Designing a nanobody against a Legionella LuxR-family regulator

A single tryptophan, the only one in the target sequence, lay in a loop at the site studied here. The rest of the site combined helical leucines and isoleucines with polar and charged side chains. The target was a putative LuxR-family transcriptional regulator from Legionella, possibly just one domain of it, and the binder was a 125-residue nanobody.

Target sequence: MGNNKPNRKQLAEIQALLSDIWIKQPISIDLHLSQQEKQCLYLSAQGKKFKEIANHLNVSQREISQYRQSILQKLKCKTINSAIIVGIRYGEIKAEDLLAAG

Starting nanobody: QVQLVESGGGVVQPGRSLRLSCAASGSTSNLVDEGWYRQAPGKQRELVASILILTGGTNYADSVKGRFTISRDNSKNTMYLQMNSLKPEDTAVYYCYALNVSVSPDGPLLFQLYWGQGTQVTVSS

Predicted complex (target, then binder):
Amino acid sequence: MGNNKPNRKQLAEIQALLSDIWIKQPISIDLHLSQQEKQCLYLSAQGKKFKEIANHLNVSQREISQYRQSILQKLKCKTINSAIIVGIRYGEIKAEDLLAAG
Amino acid sequence: QVQLVESGGGVVQPGRSLRLSCAASGSTSNLVDEGWYRQAPGKQRELVASILILTGGTNYADSVKGRFTISRDNSKNTMYLQMNSLKPEDTAVYYCYALNVSVSPDGPLLFQLYWGQGTQVTVSS
């Protein structure tokens, strides 16, 4: 699988997003994502593209685009990677859901 | 693959201090974020403190600000949580975590979150 390191620009963007995202969680905050939206966000965090997500959820790619737009709007994020980080920090994507078996 | 091993938990009286350690091993070059969650009985897991690997920036839950300090020794791949002025409400299992970000074969980023097994901290008279 080679060395799949993010480039310097990608790392800077992730670090900036992590610096901008702040979580205060004595109780998990319900961000009002639907189950389909949570699944879409989770699969996006696993590095899946629209087509792969659509096939996994048995929906059209147009529906995935709609889910993505709804997620961004609800989480007040401009990019899916920002939404993933917010989802992790607010508990919409749980630790066990992100780890591959092993 | 990243393995995280916590140590330093125990039973202490209110007002005392503990220092937790989290040693990371394995493929650690793509780690971007590390930190601590805690979970008390009957409560949801909550973020306590985090540190950004590249910048050193830190964040803390309001309930621990001024009492807890997160730090990292990059030469040892070890993160620490200094817990001062401990209170009974700090009683919990403390878990370290690490976030790895890599590029998937098809181009999107892959986020992998690793957890330690937890260390018990009990603050009681």

All structures and changes in binding described here came from computation, and none was measured. Residues are numbered sequentially along each chain, not by an antibody convention.

In the starting model, the nanobody's CDR1 and CDR2 loops met the target's Q15, L18, S19 and W22, the tryptophan. The binder's D33 formed a salt bridge with the target's R89. The long CDR3 loop covered much of the remaining site, with its F111 lying against the target's I14, A45, N81, I84 and I85. Each variant was made from the current lead, the best design up to that point, and compared with it.

1. Y97K, at the base of the binder's CDR3, made predicted binding much weaker. The tyrosine had formed a hydrogen bond with the target's R89, whereas the lysine variant could not be placed on the target with confidence. Lysine cannot accept a hydrogen bond from arginine and brings a like charge toward it, either of which may have hurt. The starting design remained the current lead.

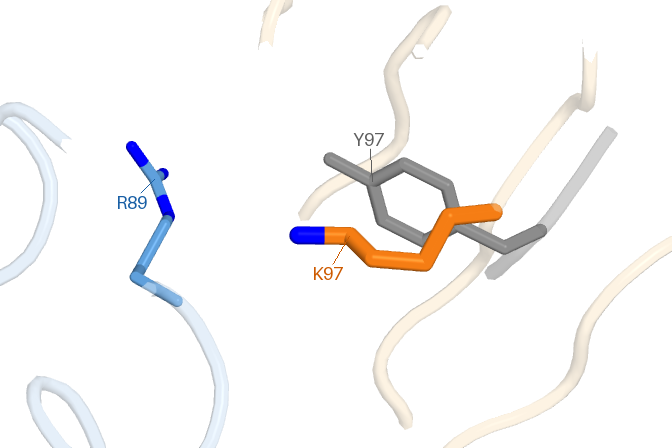
Y97K is shown beside the target's R89, with the old side chain in gray, the new one in orange and target residues in blue. Each close-up shows one of several predicted models, with close polar atoms joined by dashes; some don't hold up in repeat predictions, and the text doesn't count them.

2. The variant combining I53T in CDR2 with S102K in CDR3 was a far poorer predicted binder. I53 had made no steady contact with the target, and S102 had only grazed the target's N4 and P6. No reliable complex emerged after the changes. Threonine might have disturbed the support of CDR2, or lysine might have crowded the target's N-terminal loop, but the two effects could not be separated. Neither mutation was kept.

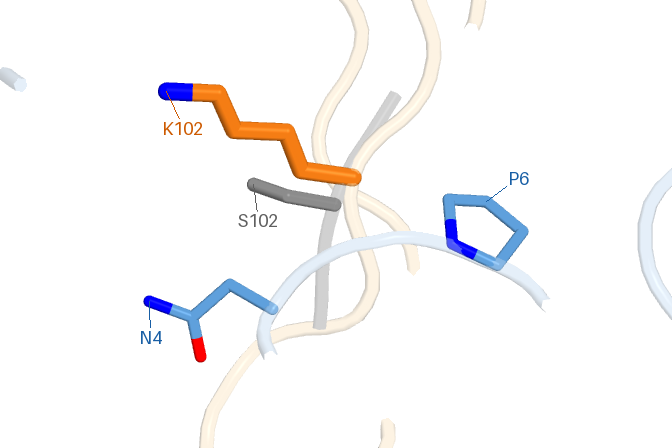
S102K is shown with the target's N4 and P6.

3. With I53L in CDR2 and L110K in CDR3, predicted binding was stronger. Position 53 still had no steady target contact, and K110 rested against the target's Q46 as the leucine had. Lysine plausibly suited this polar neighbor, since it offers a hydrocarbon stem for packing and a tip that is comfortable in water. The new contacts appeared elsewhere: the binder's S50 packed against and hydrogen-bonded to the target's W22, and the binder's L54 reached the target's L11. CDR2 may have settled differently, though neither mutation could be credited alone. Both entered the current lead.

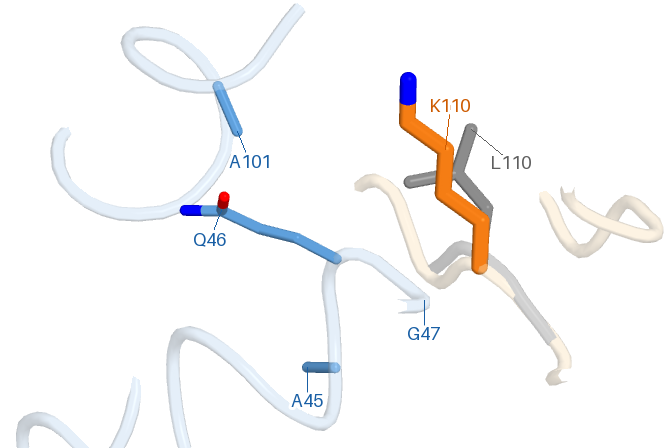
L110K is shown with the target's A45, Q46, G47 and A101.

4. V32R, in CDR1, was expected to be a much weaker binder and was discarded. In the current lead, the valine had lightly brushed the target's L11, I14 and L18. With arginine, the position of the nanobody became uncertain. A long, charged side chain probably fitted badly beside this nonpolar helix face, even though the valine itself had made little contact.

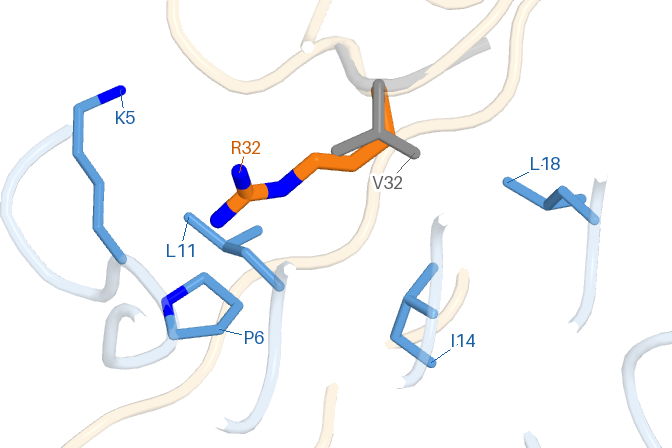
V32R, laid onto the earlier design's pose, is shown with the target's K5, P6, L11, I14 and L18.

5. V103I, in CDR3, weakened predicted binding. Like valine, isoleucine packed against the target's P6 and kept a backbone-to-backbone hydrogen bond with the target's N4. However, the binder's nearby V101 lost its own contact with P6. The extra carbon may have shifted the loop enough to loosen a neighbor, a reminder to look beyond the mutated residue. Valine was retained.

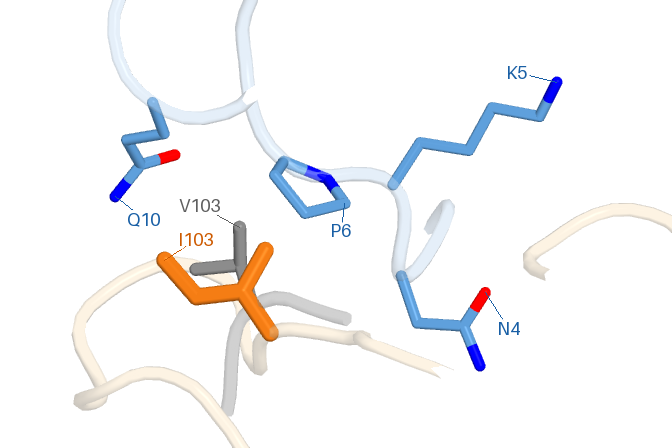
V103I is shown with the target's N4, K5, P6 and Q10.

6. Predicted binding was much weaker after S102L in CDR3. The serine had lain against the target's N4, and the leucine variant had no trustworthy bound arrangement. Leucine is bulkier and lacks a hydroxyl, so it may have been a poor match for a position close to a polar asparagine. The current lead was unchanged.

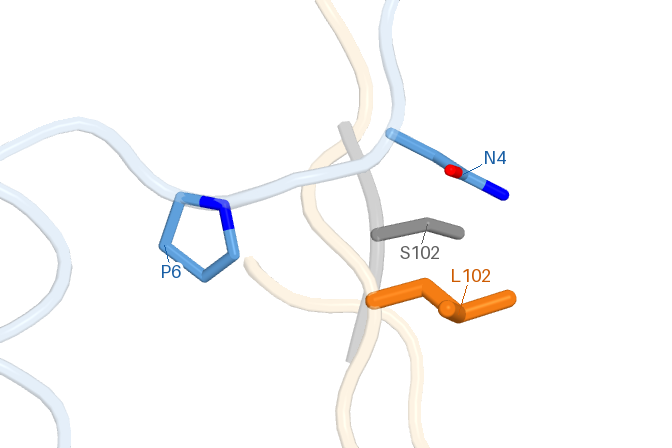
S102L is shown with the target's N4 and P6.

7. The CDR3 mutation V101T gave a far poorer predicted binder and was dropped. Valine had packed against the target's P6 and I14, while the threonine variant yielded no dependable pose. The two side chains have nearly the same shape, but threonine exchanges a methyl group for a hydroxyl. The likely cost was placing that polar group against nonpolar neighbors with no hydrogen-bond partner.

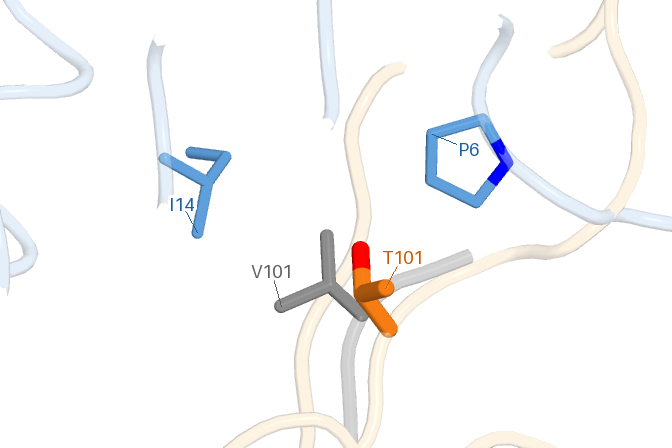
V101T, laid onto the earlier design's pose, is shown with the target's P6 and I14.

8. L109D, further along CDR3, also made predicted binding much weaker. The leucine had covered the same target residues, P6 and I14, and with aspartate the complex could no longer be modelled confidently. The change removed hydrophobic surface and introduced a charge that is costly to take out of water. Either could have accounted for the loss, and leucine stayed.

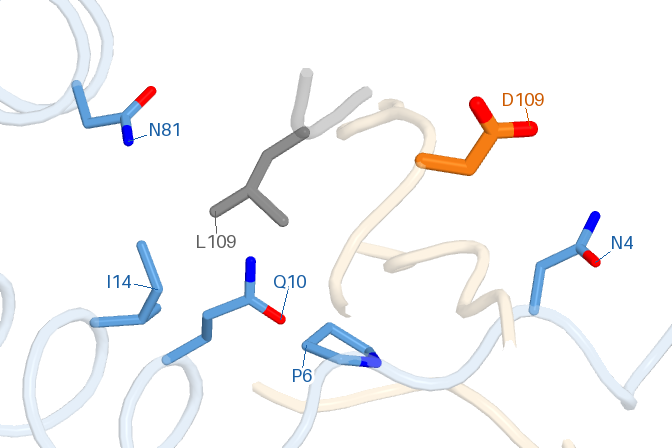
L109D, laid onto the earlier design's pose, is shown with the target's N4, P6, Q10, I14 and N81.

9. The variant carrying S102I in CDR3 was expected to be a much weaker binder and was set aside. In place of serine's contact with the target's N4, there was no credible pose to inspect. Lysine (with a second mutation), leucine and isoleucine had now all fared badly here. They differ in charge and branching but are all larger than serine, which suggested limited room or a need for the hydroxyl.

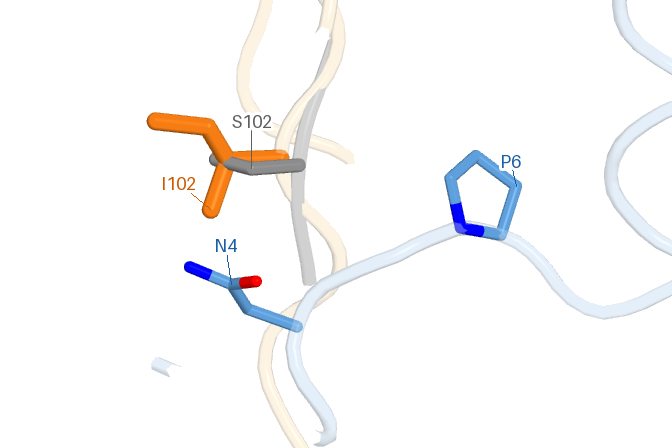
S102I is shown with the target's N4 and P6.

10. D106S, in CDR3, strengthened predicted binding. The aspartate had packed against the target's K49 and made a backbone hydrogen bond to it, but had also held a negative charge near the target's E52. Serine kept the K49 contacts and formed a hydrogen bond with E52. Relief of that repulsion probably outweighed losses elsewhere: the binder's T55 gave up a hydrogen bond to the target's Q15, and the binder's V101 and L113 no longer packed against the target's P6 and L98, respectively. This variant became the current lead.

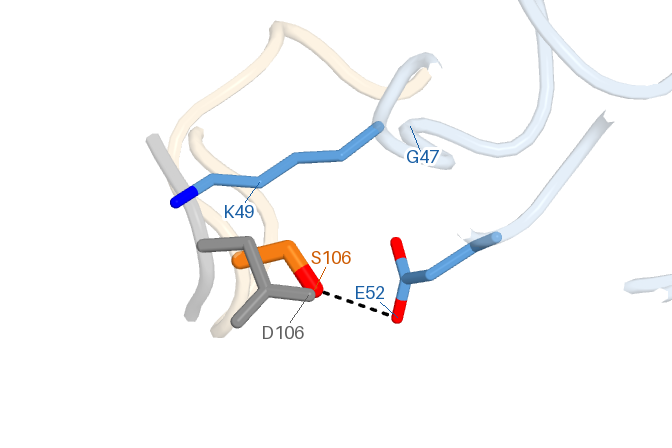
D106S is shown with the target's G47, K49 and E52.

11. Together, V101I and S104D in CDR3 produced a far poorer predicted binder. V101 had by then been only loosely touching the target's P6 and I14, while S104 had packed against the target's G47 and hydrogen-bonded to its backbone. The double mutant found no well-defined position on the target. Isoleucine added bulk, and aspartate replaced a hydroxyl with a charged group unable to donate a hydrogen bond. Either might have been responsible, and neither was carried forward.

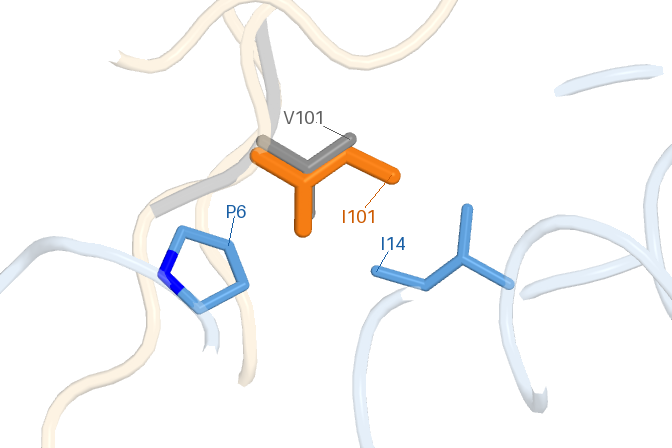
V101I is shown with the target's P6 and I14.

12. D33E, in CDR1, was expected to be a stronger binder and became the current lead. Both acidic residues packed against the target's L18 and formed a salt bridge with the target's R89, so the contacts alone did not explain the gain. Glutamate's extra methylene may have let the charge reach the arginine with less strain.

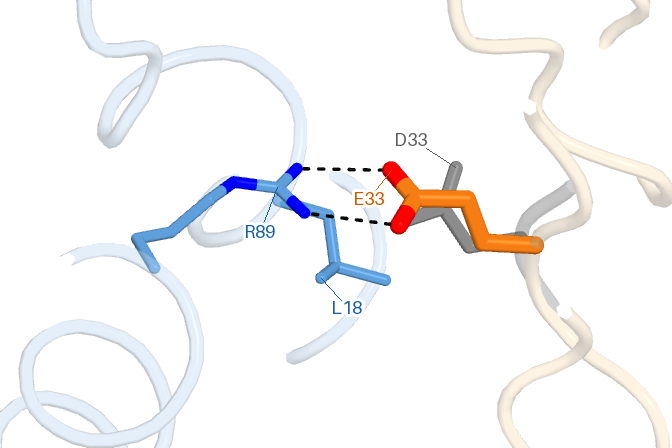
D33E is shown with the target's L18 and R89.

13. Predicted binding became much weaker with N59I in CDR2. The asparagine had rested against the target's W22, but the isoleucine variant lacked a convincing bound model. Although a hydrophobic residue might seem a natural partner for tryptophan, a flat amide can lie against a ring in a way that a branched side chain may not. Asparagine was kept.

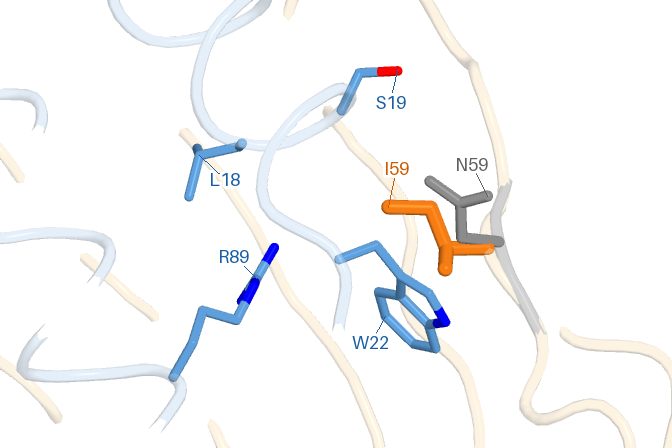
N59I, laid onto the earlier design's pose, is shown with the target's L18, S19, W22 and R89.

14. Y114R, near the end of CDR3, left predicted binding about the same. Arginine packed against the target's L99 as tyrosine had, and the binder's L54 gained a backbone hydrogen bond to the target's Q15. Arginine's long stem apparently provided enough surface to stand in for the ring. With no clear gain, the current lead kept its tyrosine.

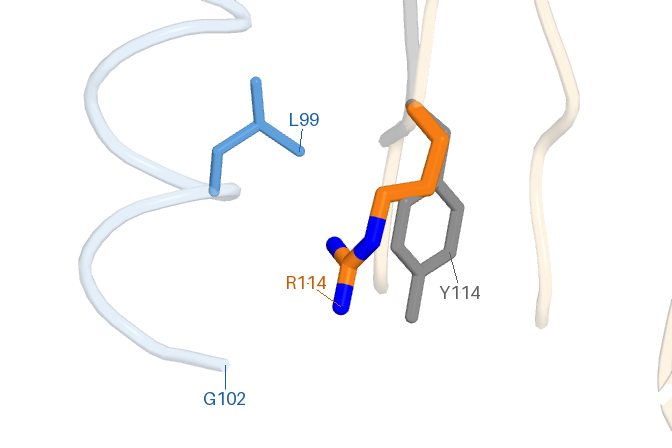
Y114R is shown with the target's L99 and G102.

15. L109A, in CDR3, was a far poorer predicted binder and was not adopted. Leucine had packed against the target's P6 and I14, and alanine left the placement of the nanobody in doubt. Because alanine adds no charge, this result and L109D together pointed to the loss of leucine's hydrophobic bulk as a shared cause.

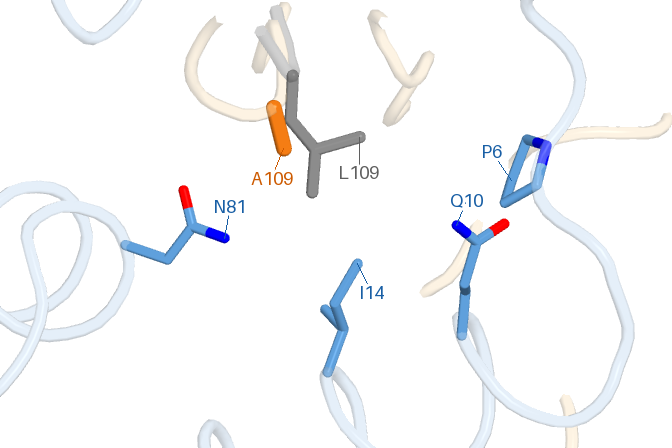
L109A is shown with the target's P6, Q10, I14 and N81.

16. Combining E33D in CDR1 with L99R in CDR3 made predicted binding much weaker. The binder's E33 and L99 had both packed against the target's L18, with E33 also pairing with the target's R89, and the variant gave no reliable complex. E33D alone would simply have restored the lead from variant 10, which did have a defined pose, so L99R was the likelier cause of the large loss. Arginine there probably put a positive charge against L18 and near R89. Neither mutation was kept.

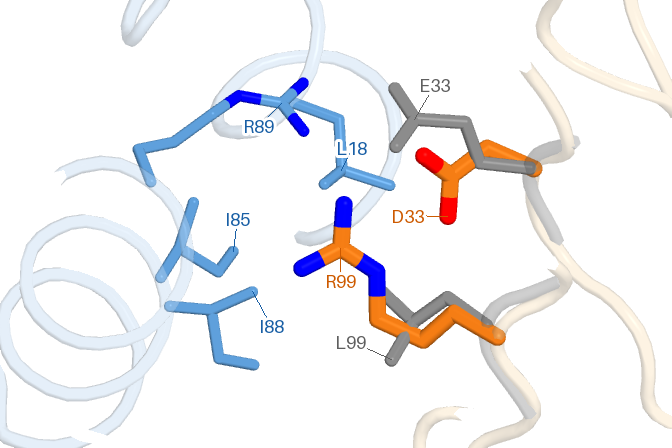
The E33D and L99R variant, laid onto the earlier design's pose, is shown with the target's L18, I85, I88 and R89.

The best design overall was variant 12, carrying D33E, I53L, D106S and L110K. Its predicted binding was much stronger than that of the starting nanobody, and its interface was modelled with confidence.

Final nanobody: QVQLVESGGGVVQPGRSLRLSCAASGSTSNLVEEGWYRQAPGKQRELVASILLLTGGTNYADSVKGRFTISRDNSKNTMYLQMNSLKPEDTAVYYCYALNVSVSPSGPLKFQLYWGQGTQVTVSS

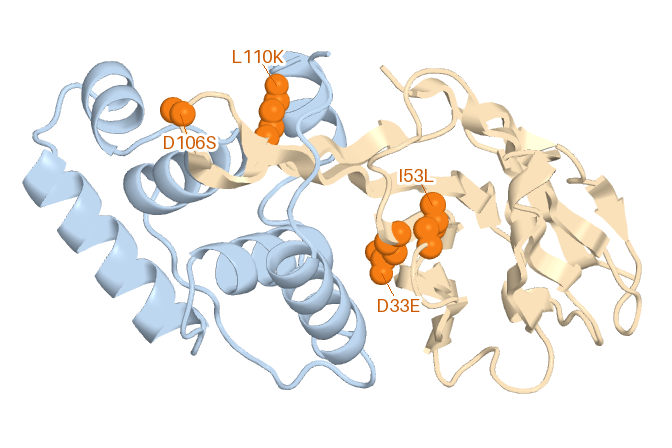
The whole final complex is shown with the target in pale blue, the binder in pale orange and the side chains that differ from the start as orange spheres.

For this target, the predictions favored a hydrophobic center with well-matched polar residues around it. The binder's F111, never mutated, sat among the target's I14, A45, N81, I84, I85 and I88. The target's P6 and I14 were best served by a full-sized leucine at binder position 109 and valine at 101, while its L18 lay against the binder's L52 and L99. Near the target's R89, the predictions favored an acid at binder position 33, glutamate over aspartate, and tyrosine over lysine at 97. Beside the target's W22, asparagine at binder position 59 did better than isoleucine.

Along CDR3, the predictions favored serine at 102 and valine at 103 beside the target's N-terminal loop, and neutral serine at 106 near the target's E52. The gain at 106 may have owed more to removing a charge, since its hydrogen bond to E52 was absent from the final model. The binder's S104 remained hydrogen-bonded to the backbone of the target's G47, and positions 110 and 114 tolerated long basic side chains. The changes to avoid, by these predictions, were positive charge at binder positions 32, 97 and 99, an acid at 106, polarity at 101, a small or charged residue at 109, and added bulk at 102 or 103.